Scientist: The target is a YolD-like protein from Bacillaceae, or possibly one domain of it: MNKNRVDYHLRDRVLLSTTIEHWDQYVASLRASDTVTIYKQEYIVNKINMVHDSQKIVLKVNIEPLKLK

The starting minibinder is: SNVVFEVTETIDVVYKGKRFRVSITIEVNENGKLKLSIDIEPLDEGVDEEEVFKALEEIGEIIGQKIDKVIRKVFSQ

In silico complex, binder last:
Amino acid sequence: MNKNRVDYHLRDRVLLSTTIEHWDQYVASLRASDTVTIYKQEYIVNKINMVHDSQKIVLKVNIEPLKLK
Amino acid sequence: SNVVFEVTETIDVVYKGKRFRVSITIEVNENGKLKLSIDIEPLDEGVDEEEVFKALEEIGEIIGQKIDKVIRKVFSQ
Repeated sequence: MNKNRVDYHLRDRVLLSTTIEHWDQYVASLRASDTVTIYKQEYIVNKINMVHDSQKIVLKVNIEPLKLK
Repeated sequence: SNVVFEVTETIDVVYKGKRFRVSITIEVNENGKLKLSIDIEPLDEGVDEEEVFKALEEIGEIIGQKIDKVIRKVFSQ
């Protein structure tokens, strides 16, 4: 059973929660990225925290909107 | 920076009687930086932004499966 998840947090809201099998490659991809685009909007990846509990690992990706000029 | 290549996977899903098109793209540029795009577009009328975000929250397993497929293509060649 794949128990690893990546949650994208925009302030107090979880915009997207995904279950990922290729964990190491996904984490490497996020670390190589400055931004992510979700629903046609670009967000700055603010910080990434790994949270463990007894049954799963959750990667919390804190994002904020990329402001237009 | 120029995009060297990109990989996209697309799937249509149904959530609460409405259809959504989900697209996952990874772009790789010349400097080795990646850009991950997760897009969802309602295919039926009468779907507001809040419903799109609720769909995103609830279909994460399907999105994750497509992200895994895109990542496999990016790194397995």

Every structure and binding change here is a computational prediction, not an observation.

The first candidate is E57R. The binder's Glu57, on its helix, only grazes the target's Arg13 and Leu15. How does the mutation change affinity?

Colleague: It probably leaves it unchanged, so the starting design remains the template, the best design so far. Arg57 puts a positive charge near the target's Arg13, and the binder's Asp39 loses a hydrogen bond to the target's Lys40 backbone, but neither appears to matter much.

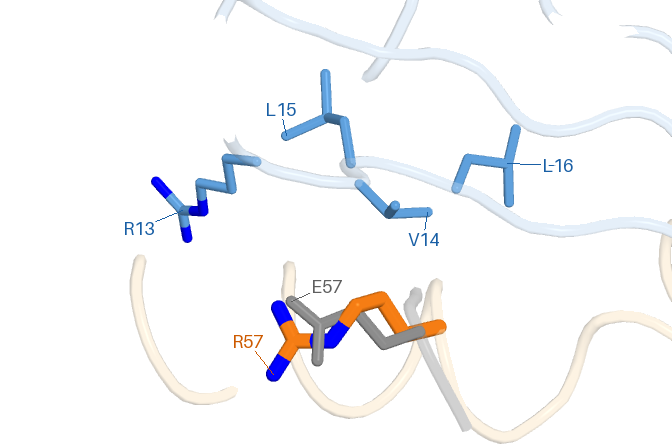
E57R near the target's Arg13 and Leu15, with the old side chain in gray, the new one in orange and target residues in blue. These views use one predicted model apiece and draw its polar contacts as dashes; only those that persist from model to model count as bonds in the text.

Scientist: The binder's Glu49, also helical, rests against the target's Tyr39. Should E49D+E57Q be considered a gain-of-binding variant?

Colleague: Yes, it is predicted to gain binding and becomes the template. Asp49 still touches Tyr39 and now hydrogen-bonds to it, while Gln57 hydrogen-bonds to the target's Val14 backbone. The binder's Asp39 again loses its bond. Either new hydrogen bond could explain the gain, since the mutations come together.

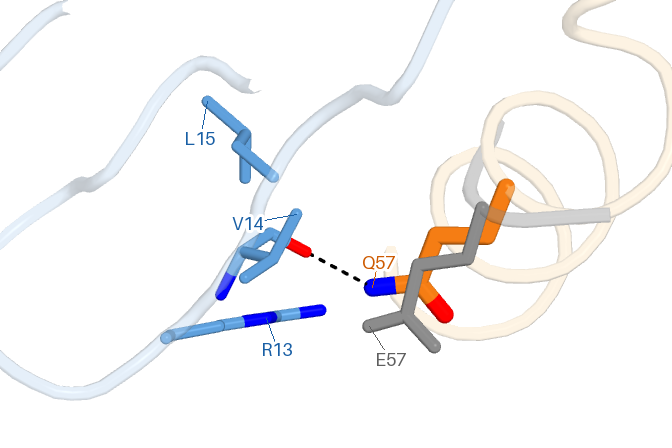
E57Q beside the target's Arg13, Val14 and Leu15.

Scientist: Ile38, on the binder's third strand, contacts the target's Leu16 and makes backbone hydrogen bonds with its Thr37 and Tyr39. True or false: I38V would cost some binding.

Colleague: False; binding is expected to be retained, and the template stays. Valine keeps the same contacts, so a slightly smaller hydrophobic side chain seems sufficient.

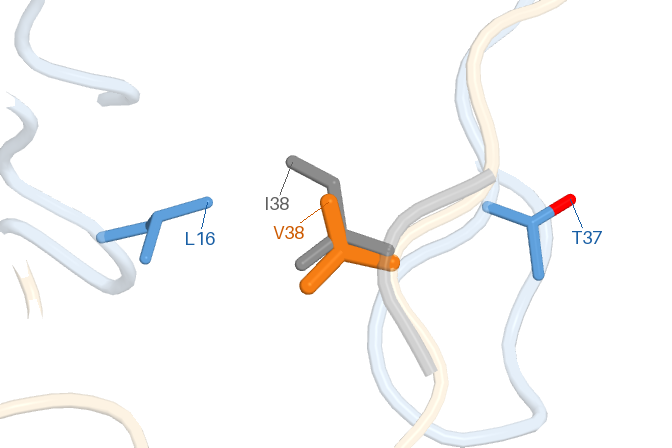
I38V with the target's Leu16 and Thr37.

Scientist: On that strand, the binder's Leu36 lies against the target's Tyr26 and Val36 and pairs with its Thr37 backbone. The binder's helical Val52 touches the target's Tyr39. Would L36K+V52F strengthen the grip?

Colleague: No, the predicted grip is far weaker, and the pair is dropped. The model finds no reliable placement for the binder, so there are no new contacts to read. Lysine may bury a charge among hydrophobic groups, or phenylalanine may crowd Tyr39; the two can't be separated.

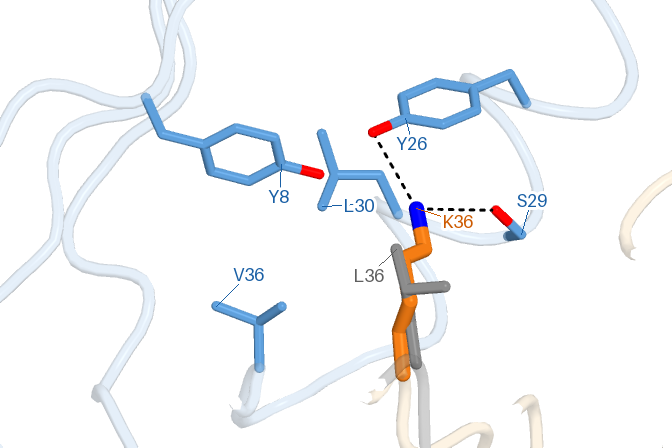
L36K among the target's Tyr26, Leu30 and Val36.

Scientist: The binder's Leu34, on the same strand, touches the target's Ser29 and Ala32, and its backbone hydrogen-bonds to Ala32 and Ser33. Sort L34F into a bin: stronger binder, weaker binder or no change.

Colleague: A stronger binder, by prediction, and the new template. Phe34 has the same partners, so the contacts alone don't explain the gain. Perhaps the broad ring covers the small Ser29 and Ala32, at the end of a target helix, more fully.

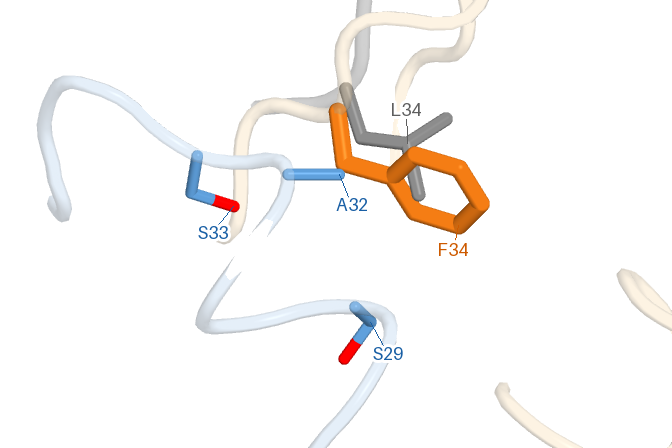
L34F next to the target's Ser29, Ala32 and Ser33.

Scientist: Back to the binder's Ile38, against the target's Leu16. How does I38M change affinity?

Colleague: Probably very little, so the template keeps isoleucine. Methionine preserves the backbone bonds and the Leu16 contact, and also reaches the target's Tyr8 and Ile38. The site seems to accept a longer hydrophobic side chain without rewarding it.

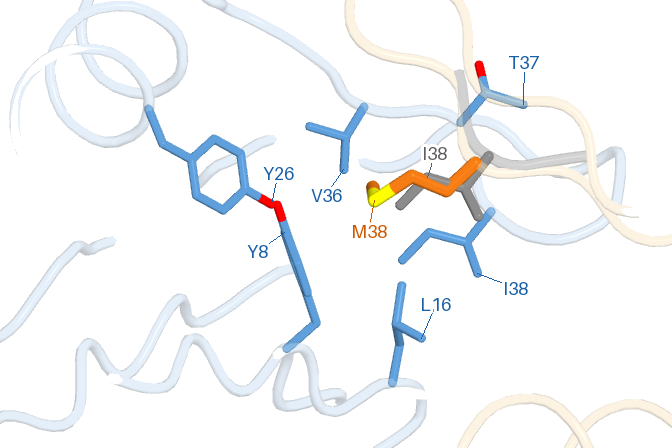
I38M with the target's Tyr8, Leu16 and Ile38.

Scientist: Lys35, on the binder's third strand, forms a salt bridge with the target's Glu42. Should K35R count as a gain of binding?

Colleague: No, the predicted effect is neutral, and Lys35 stays. Arginine keeps the charge but loses the bridge, only brushing the target's Ser33 and Thr35. That suggests the bridge itself is dispensable.

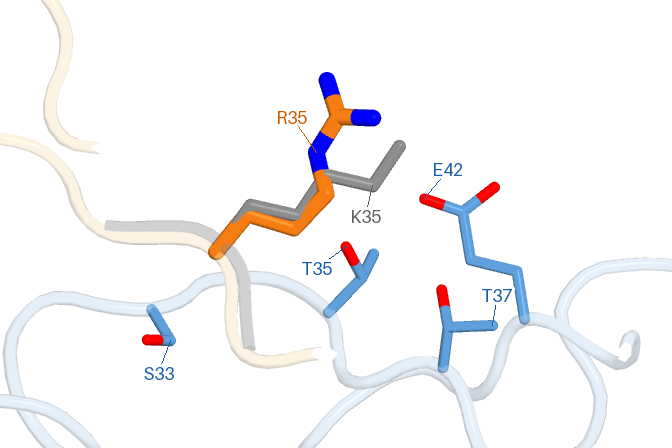
K35R near the target's Ser33, Thr35 and Glu42.

Scientist: True or false: I38K, replacing the binder's isoleucine that meets the target's Leu16, would cost some binding.

Colleague: True, the predicted loss is large, and the template is unchanged. No dependable bound arrangement emerges. Lysine is long and flexible like the tolerated methionine, so the likely trouble is its charge, which is costly to shield from water.

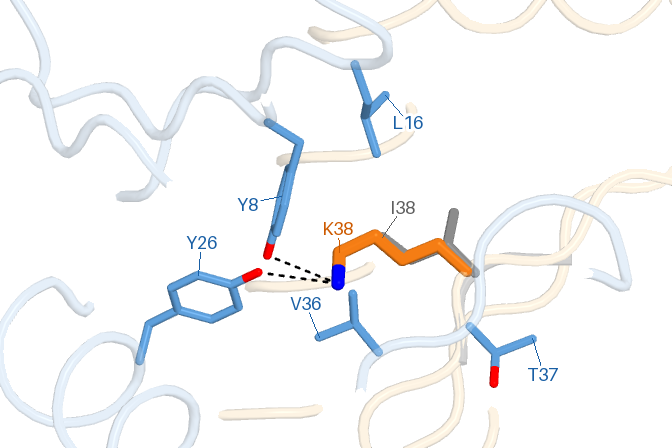
I38K among the target's Tyr8, Leu16 and Tyr26.

Scientist: Would I38E, putting the opposite charge at that Leu16 contact, strengthen the grip?

Colleague: No, the modelled grip is much weaker, so it is discarded too. Glu38 hydrogen-bonds to the target's Tyr8 and Tyr26 and touches Tyr8 and Leu16, but keeps its backbone pairing only with Thr37. The binder's Asp39 gains a bond to the target's Tyr39 backbone and a contact with Lys40. These additions apparently can't repay the cost of burying a charge.

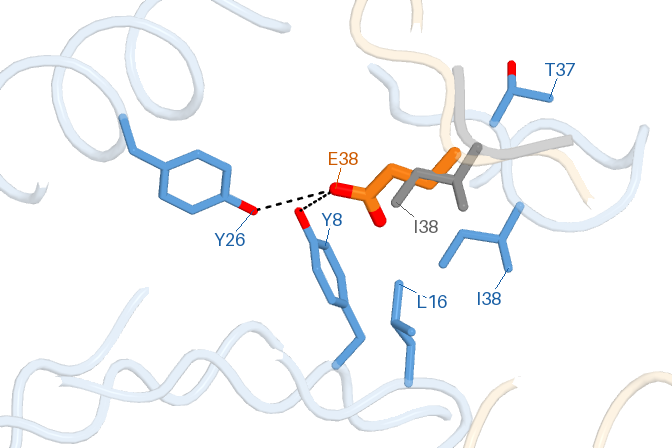
I38E with the target's Tyr8, Leu16 and Tyr26.

Scientist: Gly60, in the binder's helix, makes only glancing contact with the target's Ser17, Thr18 and Thr19. Is G60N a stronger binder, a weaker one or no change?

Colleague: No change is predicted, and glycine stays. Asparagine skims the same residues, so there seems to be room for it but nothing it engages firmly.

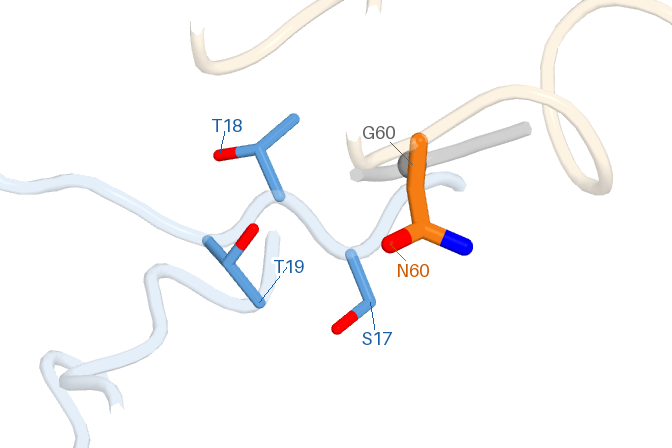
G60N opposite the target's Ser17, Thr18 and Thr19.

Scientist: Further along the helix, the binder's Asp68 touches the target's Ile20 and Glu21, despite sharing Glu21's charge. It hydrogen-bonds to the backbone of Glu21 and His22, and to the His22 side chain. The binder's Arg72 also leans on His22. How does D68W+R72Q change affinity?

Colleague: It probably lowers it, so neither is kept. Trp68 lies against the target's His22 and Gln25 without those hydrogen bonds, and Gln72 has no lasting contact. Other contacts shift: the binder's Leu36 loses the target's Tyr26 and its Ile67 loses Ile20, while its Ile71 picks up Ser29. Losing aspartate's hold on the loop is a plausible cause, though R72Q may contribute.

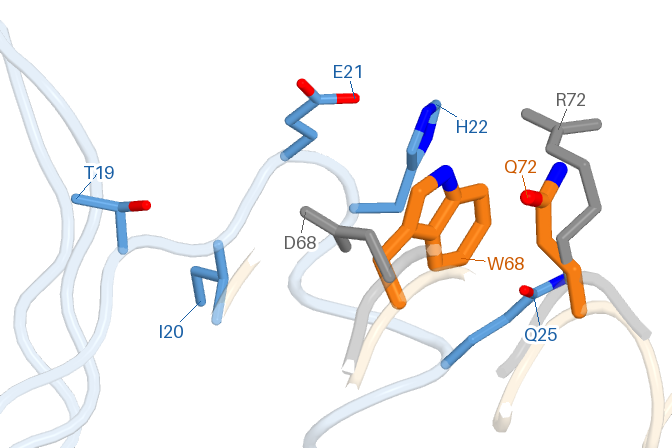
D68W and R72Q beside the target's Ile20, Glu21, His22 and Gln25.

Scientist: The binder's Leu36 still sits against the target's Tyr26 and Val36. Should L36Y be considered a gain-of-binding variant?

Colleague: Yes, a gain is predicted, and it becomes the template. Tyr36 keeps the target's Tyr26 and the Thr37 backbone pairing, trades Val36 for Ser29 and Leu30, and hydrogen-bonds to Ser29. The binder's Ile71 also gains a contact with the target's His22. Tyrosine likely suits the spot by offering a ring to the hydrophobic neighbors and a hydroxyl to the serine.

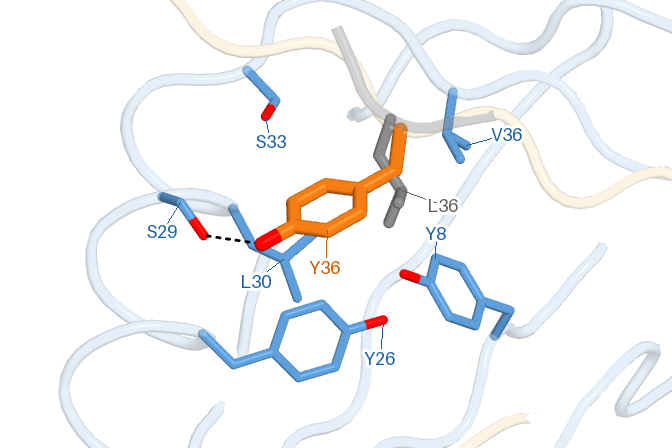
L36Y with the target's Tyr26, Ser29 and Leu30.

Scientist: The binder's Lys35 pairs with the target's Glu42, and its helical Phe53 rests on the target's Leu15 and Tyr39. True or false: K35D+F53Y would cost some binding.

Colleague: True, a great deal of predicted binding is lost, and the template stands. The model can't settle on a complex. Aspartate might repel Glu42, or the added hydroxyl might fit poorly; this candidate alone can't say which.

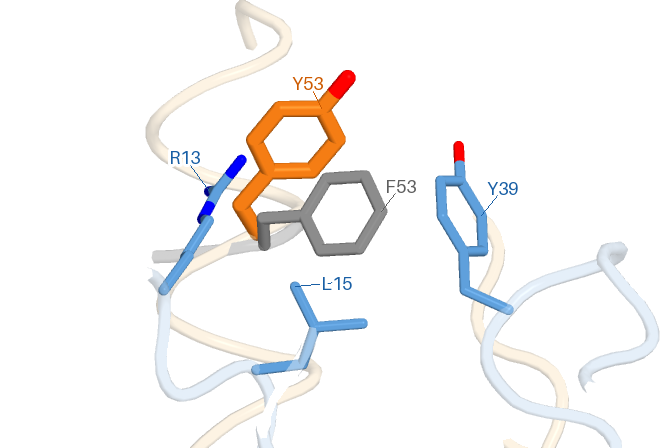
F53Y near the target's Arg13, Leu15 and Tyr39, with the variant overlaid on the template's pose.

Scientist: Phe5, on the binder's first strand, has no consistent contact with the target. Would F5K strengthen the grip?

Colleague: No, predicted binding stays roughly where it was, and the mutation isn't adopted. Lysine makes no lasting contact either, as fits a position away from the interface.

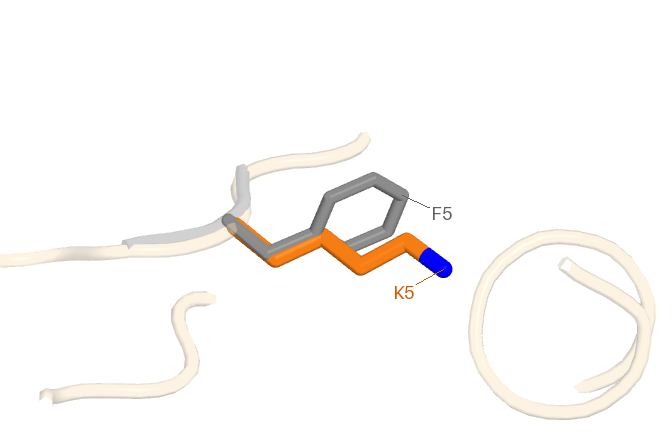
F5K, with no target residue close enough to be drawn.

Scientist: K35D+I38M alters the binder's contacts with the target's Glu42 and Leu16. Which bin: stronger, weaker or no change?

Colleague: Far weaker in the prediction, again without a trustworthy placement, so it is set aside. I38M alone was neutral on an earlier template, which points suspicion at K35D.

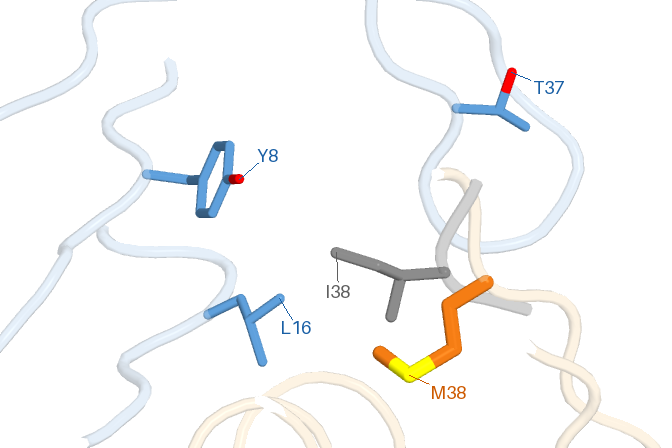
I38M near the target's Tyr8, Leu16 and Thr37, with the variant overlaid on the template's pose.

Scientist: How does K35D alone, replacing the binder's lysine opposite the target's Glu42, change affinity?

Colleague: It probably lowers it sharply, and Lys35 remains. The bound arrangement is again uncertain, and this mutation is enough to account for both paired losses. Since arginine gives up the salt bridge harmlessly, the likelier problem is a negative charge near Glu42. Aspartate also tends to be a poor fit for strands.

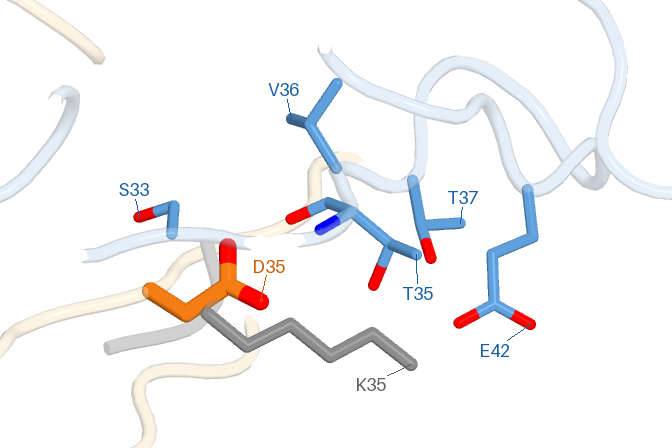
K35D near the target's Thr35, Thr37 and Glu42, with the variant overlaid on the template's pose.

Scientist: The binder's Ile38 meets the target's Leu16, and its Phe53 meets Leu15 and Tyr39. Is I38M+F53Y a gain-of-binding variant?

Colleague: No, computed binding is neutral, and the template holds. Met38 touches the target's Tyr8, Leu16 and Val36, while Tyr53 keeps phenylalanine's partners. Both substitutions seem to preserve the hydrophobic packing.

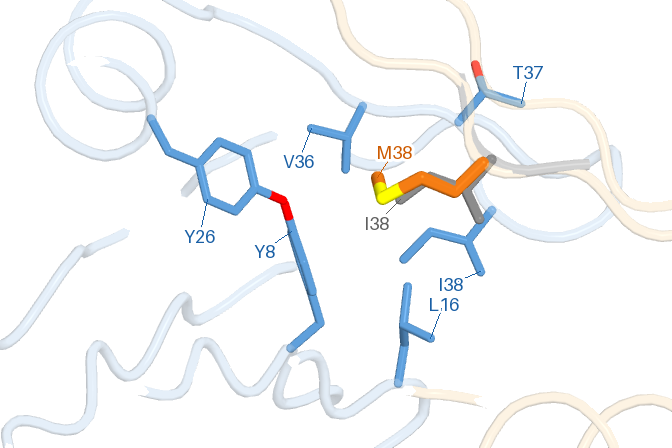
I38M with the target's Tyr8, Leu16 and Val36.

Scientist: True or false: F53Y alone, at the binder's contact with the target's Leu15 and Tyr39, would cost some binding.

Colleague: False; predicted binding is retained, with no gain to carry forward. Tyr53 keeps both contacts and reaches the target's Arg13. The ring probably does the work, with or without a hydroxyl.

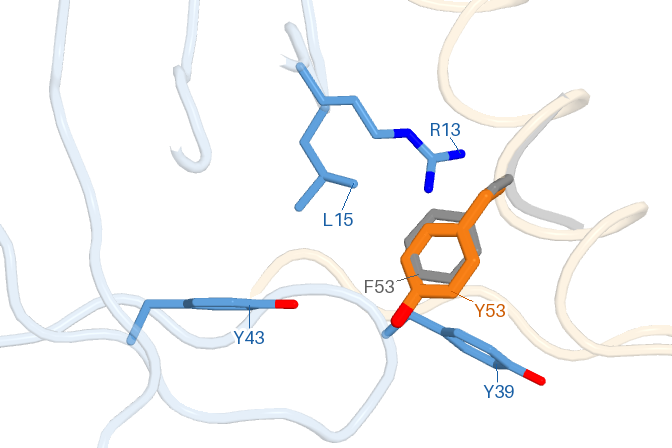
F53Y with the target's Arg13, Leu15 and Tyr39.

Scientist: The binder's helical Ile62 has no regular target contact, unlike its Ile38 at the target's Leu16. Would I38M+I62V strengthen the grip?

Colleague: No, the expected grip is about the same, and the template stays. Met38 again reaches the target's Tyr8, Leu16 and Val36 to no evident benefit, and Val62 remains out of contact.

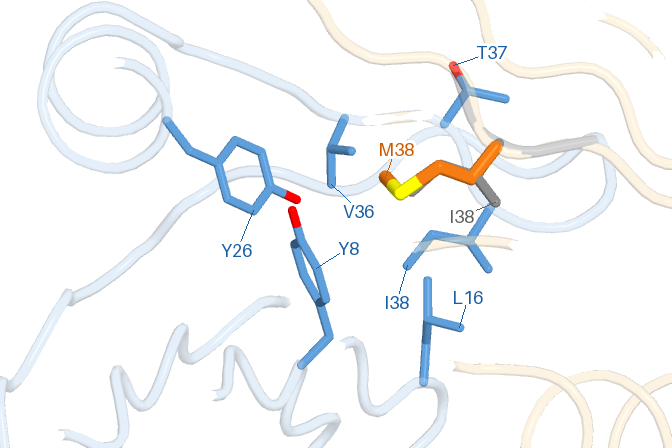
I38M among the target's Tyr8, Leu16, Tyr26 and Val36.

Scientist: Which design is best overall?

Colleague: The one carrying L34F+L36Y+E49D+E57Q. It is predicted to bind far better than the start, with a confidently modelled interface. Its sequence is: SNVVFEVTETIDVVYKGKRFRVSITIEVNENGKFKYSIDIEPLDEGVDDEEVFKALQEIGEIIGQKIDKVIRKVFSQ

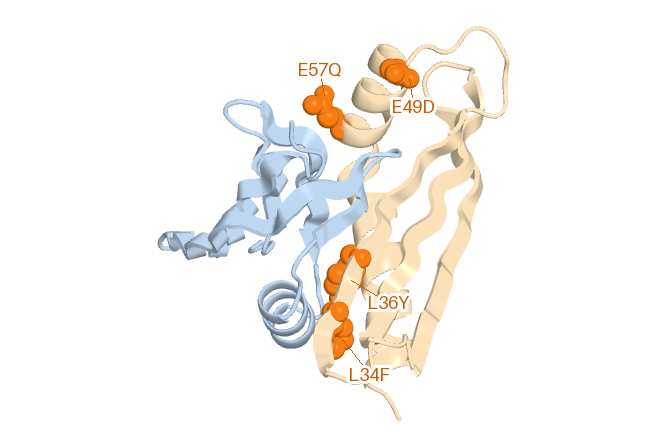
The final complex, with the target in pale blue, the binder in pale orange and the side chains that differ from the start as orange spheres.

Scientist: What does this target want from a binder?

Colleague: The predictions favor a strand that pairs with the target's backbone at Ala32, Thr37 and Tyr39. Along it, they favor phenylalanine at binder position 34, over the target's Ser29 and Ala32, and tyrosine at 36, against Tyr26 and Leu30 and bonded to Ser29. Position 38 needs a hydrophobic side chain against the target's Leu16, and isoleucine, valine or methionine serves. At 35, near the target's Glu42, lysine or arginine works.

On the binder's helix, they favor Asp49 and Gln57 as a pair, bonding to the target's Tyr39 and Val14, and accept either phenylalanine or tyrosine at 53. The binder's Leu56, Ile63, Ile67, Ile71 and Phe75 supply further packing, though none is varied here. Its Asp68 and Arg72 look worth keeping against the target's loop around His22.

The predictions argue against either charge at binder position 38, aspartate at 35, and the combinations L36K+V52F and D68W+R72Q.